# Binding the active-site loops of a Fibrobacter phosphatase

A phenylalanine stands on a loop at one edge of this site, its ring right beside an aspartate in otherwise highly charged surroundings. It belongs to the target, a tyrosine specific protein phosphatases domain-containing protein from Fibrobacter sp. Every structure and outcome here is a computed prediction, not a laboratory measurement.

Target sequence: MPLINFSWVIPGKLAGTSMPGGYSGGTQSLQDDIGQLAAAGIRRLLSLELPDQSLSLLCKNAGMQWEYFHIPDFGIPENVDAFDGVINSVQQSIEQGDAVCVHCRAGIGRTGMVLTCIVGKLYMLGYDKAVDTVRRTRKALETPEQETFTKQYLSDYEQRI

Starting minibinder, 84 residues: VEELSEEDKEDVKETAEQLKDYPPEFQADYFFHLIYYHLRALNPKAKNAVKDKESKEDFKEVLEQFKKLPGNEEVIELLRKKLQ

Predicted structure:
Amino acid sequence: MPLINFSWVIPGKLAGTSMPGGYSGGTQSLQDDIGQLAAAGIRRLLSLELPDQSLSLLCKNAGMQWEYFHIPDFGIPENVDAFDGVINSVQQSIEQGDAVCVHCRAGIGRTGMVLTCIVGKLYMLGYDKAVDTVRRTRKALETPEQETFTKQYLSDYEQRI
Amino acid sequence: VEELSEEDKEDVKETAEQLKDYPPEFQADYFFHLIYYHLRALNPKAKNAVKDKESKEDFKEVLEQFKKLPGNEEVIELLRKKLQ
């Protein structure tokens, strides 16, 4: 079975997905999903919520880097400076040729927020252009609070030509 | 109480078919997020949509339409628990 809600926002560079291992449960399902990400060319997985303590080892065995940055369900980052550090790290991975995938639970709200911030940083886009880019390929941002946070995060890029 | 567009309702139905063989707990988690995603445009001032009374009532209306589909009873009950 394919991963639910997997899509490339930027082909070969940036993708989002739902929580690996969530659709069938168990360790084998998580291993299969991580294998699918690796086969798709993903080299770095950013988890916004932990699915399983074994995820780090499964990613390593598949040749993937794994990172965790907690964002509350239906929420926004609790530490904006740490969040900015994560966004900049993802930008560097993509510029080095390493494709990055982001996930939360459904891959819609928190994942969409993070993907929009990454797109904005990569292309120096304000919120409207960044979110339009993401929403061409996936449902993104679940709450007005998430939209407000993302608008503020990308506010320095407003009105760029 | 406002309704989802016909396009949004069709998306929920198509997603139900896609997820039918997945564990009920995963289905419920996914639909909880998907339905609030669709409802966001109807309640743009709801700072925390999960706790917003109007958004919860809209969600319940979506569930009433969804429970008419066969095979959904366990997922619907899990979704009702999430709304509590």
């Amino acid at each position: 079975m394919p991963l639910i809600n997997f899509s490339w926002v930027i082909p070969g560079k940036l993708a989002g997905t739902s929580m690996p291992g969530g659709y069938s449960g168990g360790t084998q399902s998580l291993q299969d999903d991580i294998g699918q990400l690796a086969a798709a060319g993903i080299r770095r997985l950013l988890s916004l919520e932990l699915p399983d303590q074994s995820l780090s080892l499964l990613c390593k065995n598949a040749g993937m880097q794994w990172e965790y940055f907690h964002i509350p369900d239906f929420g926004i980052p609790e530490n904006v400076d740490a969040f900015d550090g994560v966004i900049n790290s993802v930008q560097q991975s993509i510029e080095q040729g390493d494709a990055v995938c982001v996930h939360c639970r459904a891959g819609i709200g928190r994942t969409g927020m993070v993907l929009t911030c990454i797109v904005g940083k990569l292309y120096m886009l304000g919120y409207d252009k960044a979110v339009d880019t993401v929403r061409r390929t996936r449902k993104a941002l679940e709450t007005p609070e998430q939209e407000t946070f993302t608008k503020q995060y990308l506010s320095d890029y407003e009105q760029r030509i | 109480v406002e309704e989802l567009s016909e396009e949004d309702k069709e998306d929920v139905k198509e997603t139900a078919e896609q997820l039918k063989d997945y564990p009920p707990e995963f289905q419920a988690d996914y639909f909880f997020h998907l339905i609030y995603y669709h409802l966001r445009a109807l309640n743009p001032k709801a700072k925390n949509a999960v706790k917003d009374k109007e958004s919860k009532e809209d969600f319940k209306e979506v569930l009433e339409q969804f429970k008419k589909l066969p095979g959904n009873e366990e997922v619907i009950e899990l979704l009702r628990k999430k709304l509590q």

The binder lays its second helix across the site, from the target's I4 and Y23, past R105 and that phenylalanine, F74, to E147. Each step swaps binder residues in the best design so far and is judged against it.

## The central helix and the loop before it

Step 1, Q18->A + H33->Y, is expected to give a much weaker binder. Binder Q18 only grazes the target's I4, but H33 hydrogen-bonds to the target's D73 and E142 and rests against F74 and A106. The variant has no reliable pose. I suspect a tyrosine cannot fit between those acids as histidine does, though the swaps are not separated.

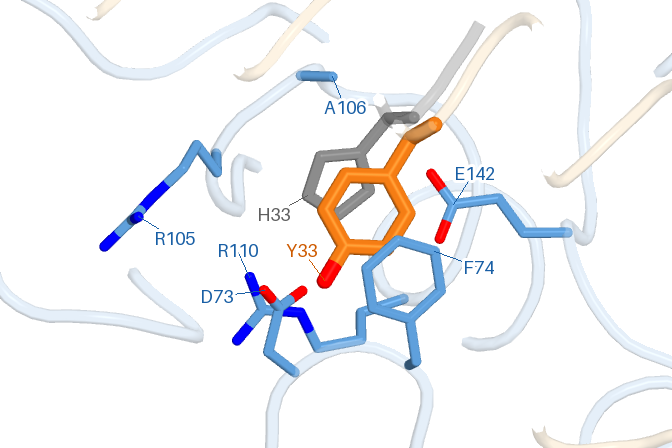
H33->Y, with the variant laid onto the earlier pose near target D73, F74, A106 and E142; the old side chain is gray, the new one orange and the target blue. Only one of the repeated predictions is pictured each time, with dashes for its possible hydrogen bonds; the discussion ignores those that don't recur across predictions.

Step 2, P23->S, is predicted to strengthen binding. The proline lies against the target's Y23 and S24, whereas the serine holds no lasting contact, so contacts do not explain the gain. Perhaps the loop benefits from a freer backbone. S23 is carried forward.

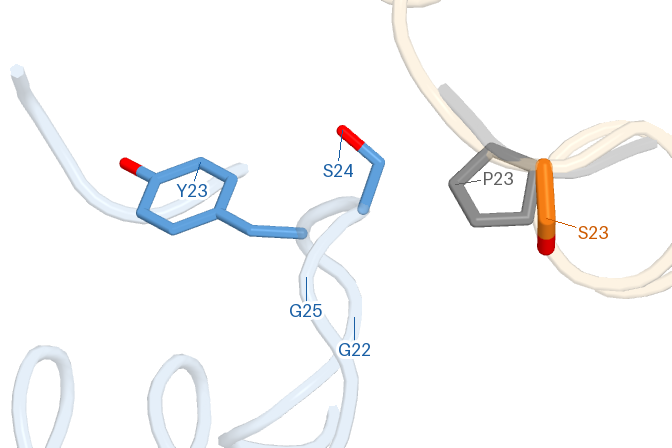
P23->S beside target G22, Y23 and S24.

In step 3, D11->N + F32->V, predicted binding is essentially unchanged. Binder position 11 trades a salt bridge with the target's K139 for a hydrogen bond, and valine barely reaches the target's F74, where the ring used to pack. Binder D29 gains a hydrogen bond to target Y23, which may compensate. Neither swap is kept.

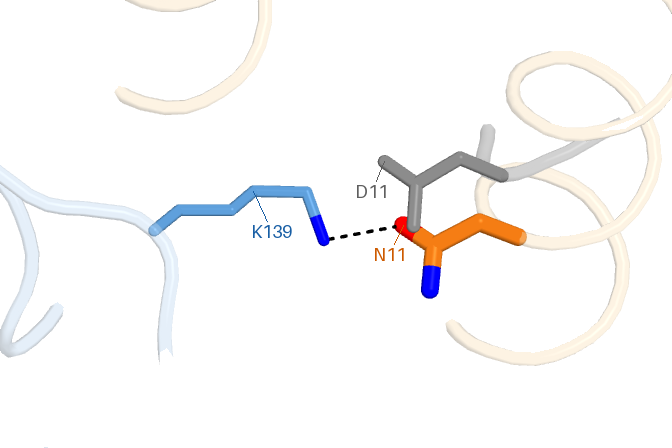
D11->N beside target K139.

For step 4, H33->P + A46->M, the predicted effect is strongly negative. Binder position 46 just brushes the target's P144 either way. Proline at 33 retains only target A106, giving up F74 and the hydrogen bonds to D73 and E142, and it may also distort the helix. Both replacements of H33 remove the imidazole, which is probably what this acidic spot needs.

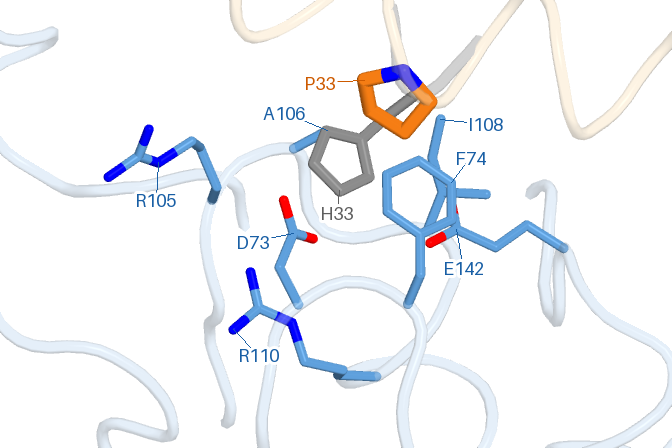
H33->P among target D73, F74, A106 and E142.

## The target's N-terminal patch and basic side chains

Step 5, D11->L + F26->L, is predicted to weaken binding. Leucine at 11 leans on the target's K139 but cannot pair with its charge. Leucine at 26 keeps the phenylalanine's contacts with target I4 and G22 and adds Y23. The lost salt bridge or the lost flat ring could be responsible, and both swaps are dropped.

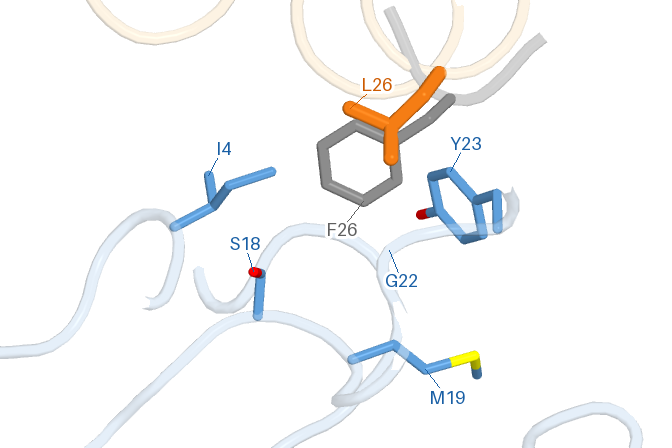
F26->L near target I4, G22 and Y23.

Step 6, Q18->K + Y30->V, is expected to make a stronger binder. Lysine stays as marginal to the target's I4 as glutamine. Valine keeps target A106 and releases the tyrosine's contacts with I4 and N5. Around it, binder S23 now hydrogen-bonds to the target's G22 backbone, F26 reaches target S18, and D29 hydrogen-bonds to target Y23. The smaller side chain may let its neighbours settle closer, though K18 could contribute. Both swaps stay.

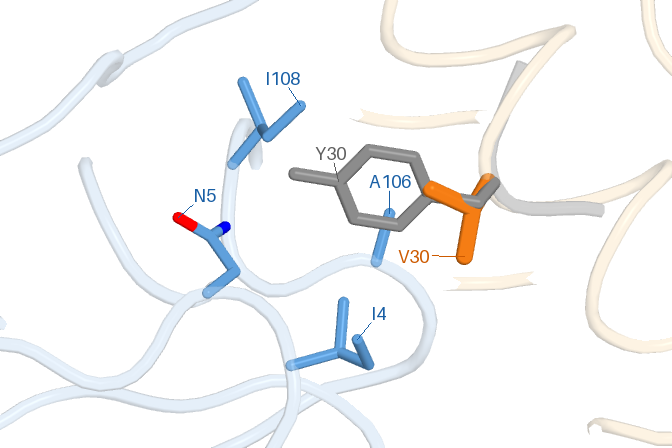
Y30->V near target I4, N5 and A106.

With step 7, E25->W + D29->E, predicted binding is much weaker. Tryptophan packs against the target's Y23, which E25 hardly meets. The longer acid at 29 still pairs with target R105, but loses Y23 and approaches the like charge of D73. Binder S23, F26 and V30 also lose contacts. Aspartate's short reach may suit this spot, or the bulky indole may displace the helix.

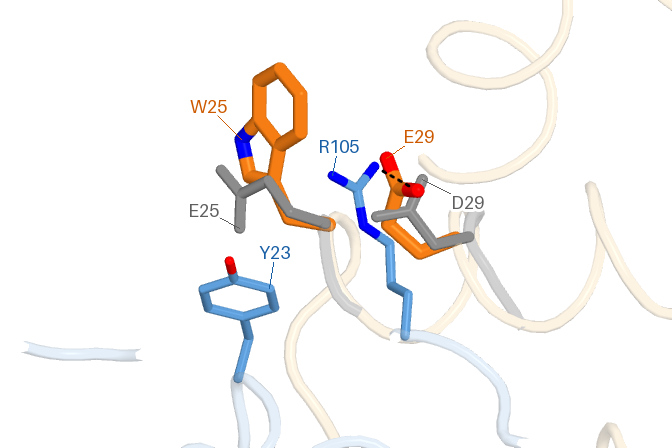
E25->W + D29->E beside target Y23 and R105.

Step 8, D11->L + A46->Y, also has a strongly negative predicted effect. Leucine again replaces a salt bridge with packing on the target's K139, although binder D8 takes over the pairing. Tyrosine at 46 loses alanine's faint touch on target P144. Binder F26 lets go of target I4 and S18, and V30 of A106, suggesting a shift that neither swap clearly explains.

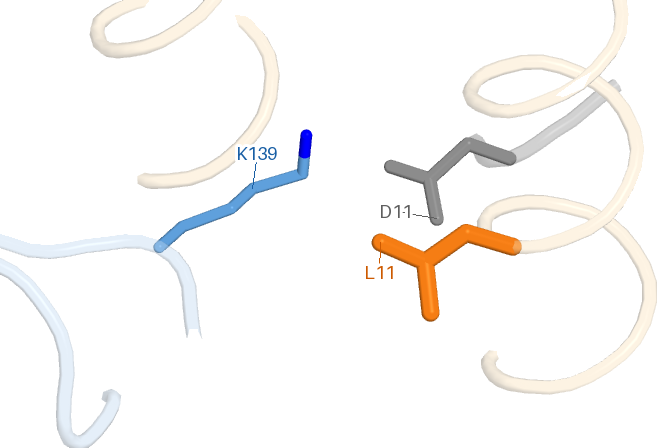
D11->L beside target K139.

Step 9, E25->L + L34->W, leaves predicted binding about level. Leucine at 25 gains packing on the target's Y23, while tryptophan at 34 keeps target K139 but loses I108. Binder D21 finds target T27 as S23 and F26 give up contacts, so gains and losses may cancel. Neither swap is adopted.

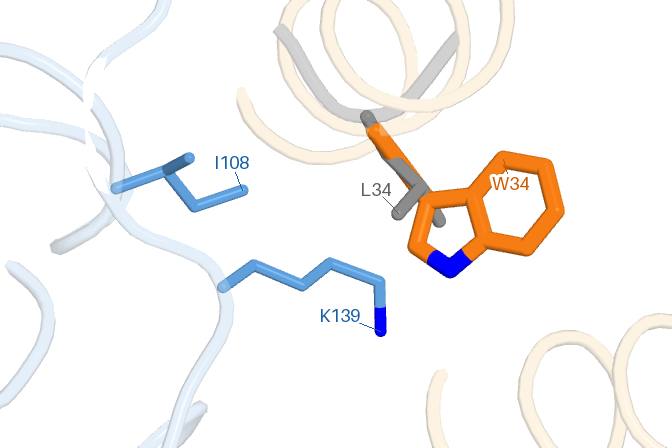
L34->W beside target I108 and K139.

## The stretch from target R135 to E147

Step 10, A41->M + A49->L, is predicted to strengthen binding. Neither alanine has a stable contact. Methionine reaches the target's R135, plausibly lying along the arginine's hydrocarbon stem. L49 still makes no stable contact, but the adjacent binder N48 now hydrogen-bonds to the target's E145 and F74 backbone. Direct packing and a repositioned loop may both help, and both swaps are carried forward.

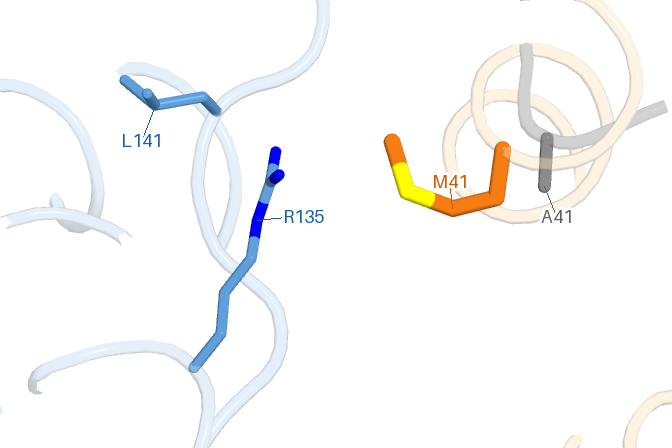
A41->M near target R135 and L141.

Step 11, L34->Q, has a roughly neutral predicted effect. Glutamine packs on the target's I108 and K139 just as leucine does. With the tryptophan result, this suggests a tolerant position that need not be strictly hydrophobic. L34 stays.

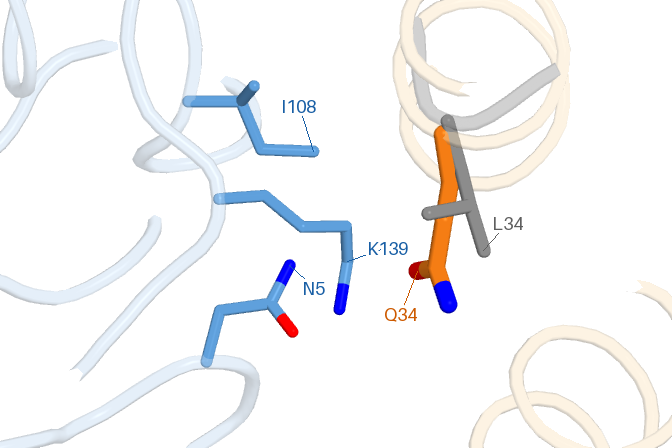
L34->Q near target N5, I108 and K139.

Step 12, F26->L + R40->A, is expected to yield a much weaker binder. Binder R40 forms a salt bridge with the target's E147, hydrogen-bonds to the E142 backbone and lies against P144, while alanine merely grazes E142. Leucine at 26 keeps target G22 and meets R105, but loses I4, S18 and Y23. Both ends of the helix lose their hold, so I cannot divide the cost between the swaps.

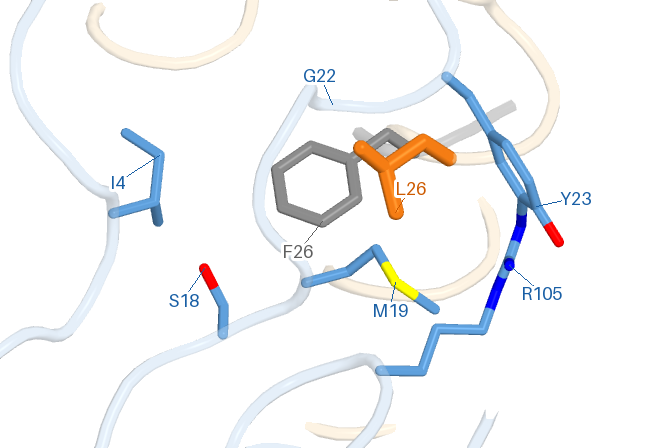
F26->L near target I4, S18, G22, Y23 and R105.

## Around the target's first residues

Step 13, Y22->F + Y37->I, is predicted to weaken binding sharply. Phenylalanine preserves binder Y22's packing on the target's M1, I4, G21 and G22, but lacks the hydroxyl to bond with the P2 backbone. Isoleucine at 37 keeps target I108 and K139 and exchanges A140 for E142. Binder S23 and F26 lose contacts too. The hydroxyl may position the whole loop, though the smaller residue at 37 could matter as much.

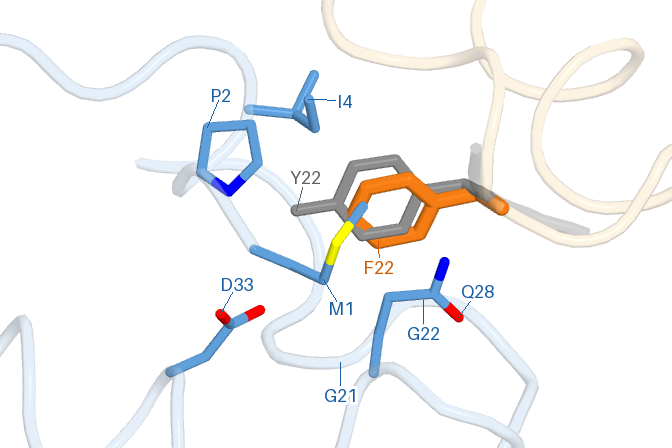
Y22->F near target M1, P2, I4, G21 and G22.

In step 14, L19->R + F32->V, predicted binding is weaker. Leucine at 19 simply packs on the target's I4. Arginine adds target M1 and P2, a hydrogen bond to the P2 backbone and a salt bridge with D33. However, binder Y22 loses M1 and its own bond to P2, and D11 cedes target K139 to D8. Valine again scarcely reaches target F74. Since F32->V is tolerated in step 3, I lean toward arginine displacing Y22 as the cause.

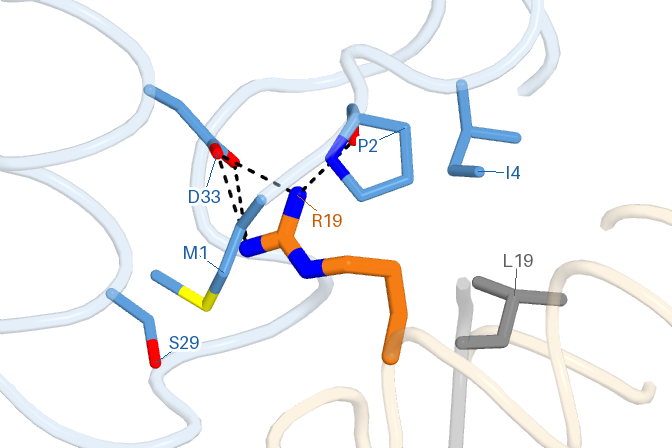
L19->R, with the old binder laid onto the new pose, near target M1, P2, I4 and D33.

For step 15, Y22->I + S23->M, the predicted effect is negative. Isoleucine retains only the target's M1 from the tyrosine's contacts. Methionine packs on target Y23 and S24, as the original proline does, but loses serine's hydrogen bond to the G22 backbone. Binder F26, D29 and V30 also shed contacts, suggesting that this loop helps seat the helix.

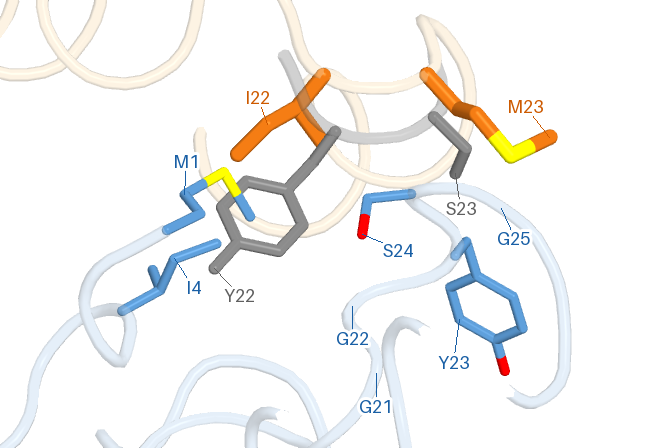
Y22->I + S23->M near target M1, I4, G22, Y23 and S24.

## What the site asks of a binder

The best design overall comes from step 10 and carries Q18->K + P23->S + Y30->V + A41->M + A49->L. It is expected to be a much stronger binder than the start, and its interface is modelled with confidence.

Final sequence: VEELSEEDKEDVKETAEKLKDYSPEFQADVFFHLIYYHLRMLNPKAKNLVKDKESKEDFKEVLEQFKKLPGNEEVIELLRKKLQ

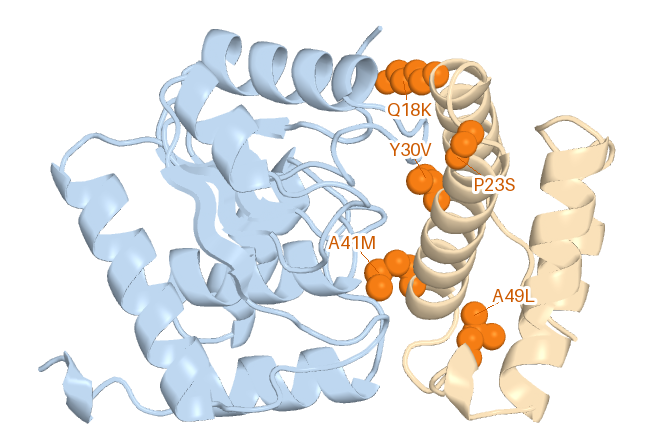
The final complex, with the target pale blue, the binder pale orange and side chains that differ from the start as orange spheres.

The predictions favor a helix with well-matched polar anchors: histidine at binder position 33 between the target's D73 and E142, a short acid at 29 for R105 and Y23, and arginine at 40 for E147. At the target's N-terminal patch they favor tyrosine at 22, serine at 23 and phenylalanine at 26, with leucine at 19 and a compact valine at 30. Further along, they favor tyrosine at 37 against target I108 and K139, methionine at 41 against R135, and an acid or amide at 11 for K139. Binder F32, Y36 and V50 surround the target's F74, although 32 and 34 appear to allow some variation.

Most of these preferences rest on paired swaps and remain inferences. The predictions argue against replacing H33, stripping the polar groups from 11, 22 or 40, shrinking F26, and adding side chains that win new contacts by displacing established ones.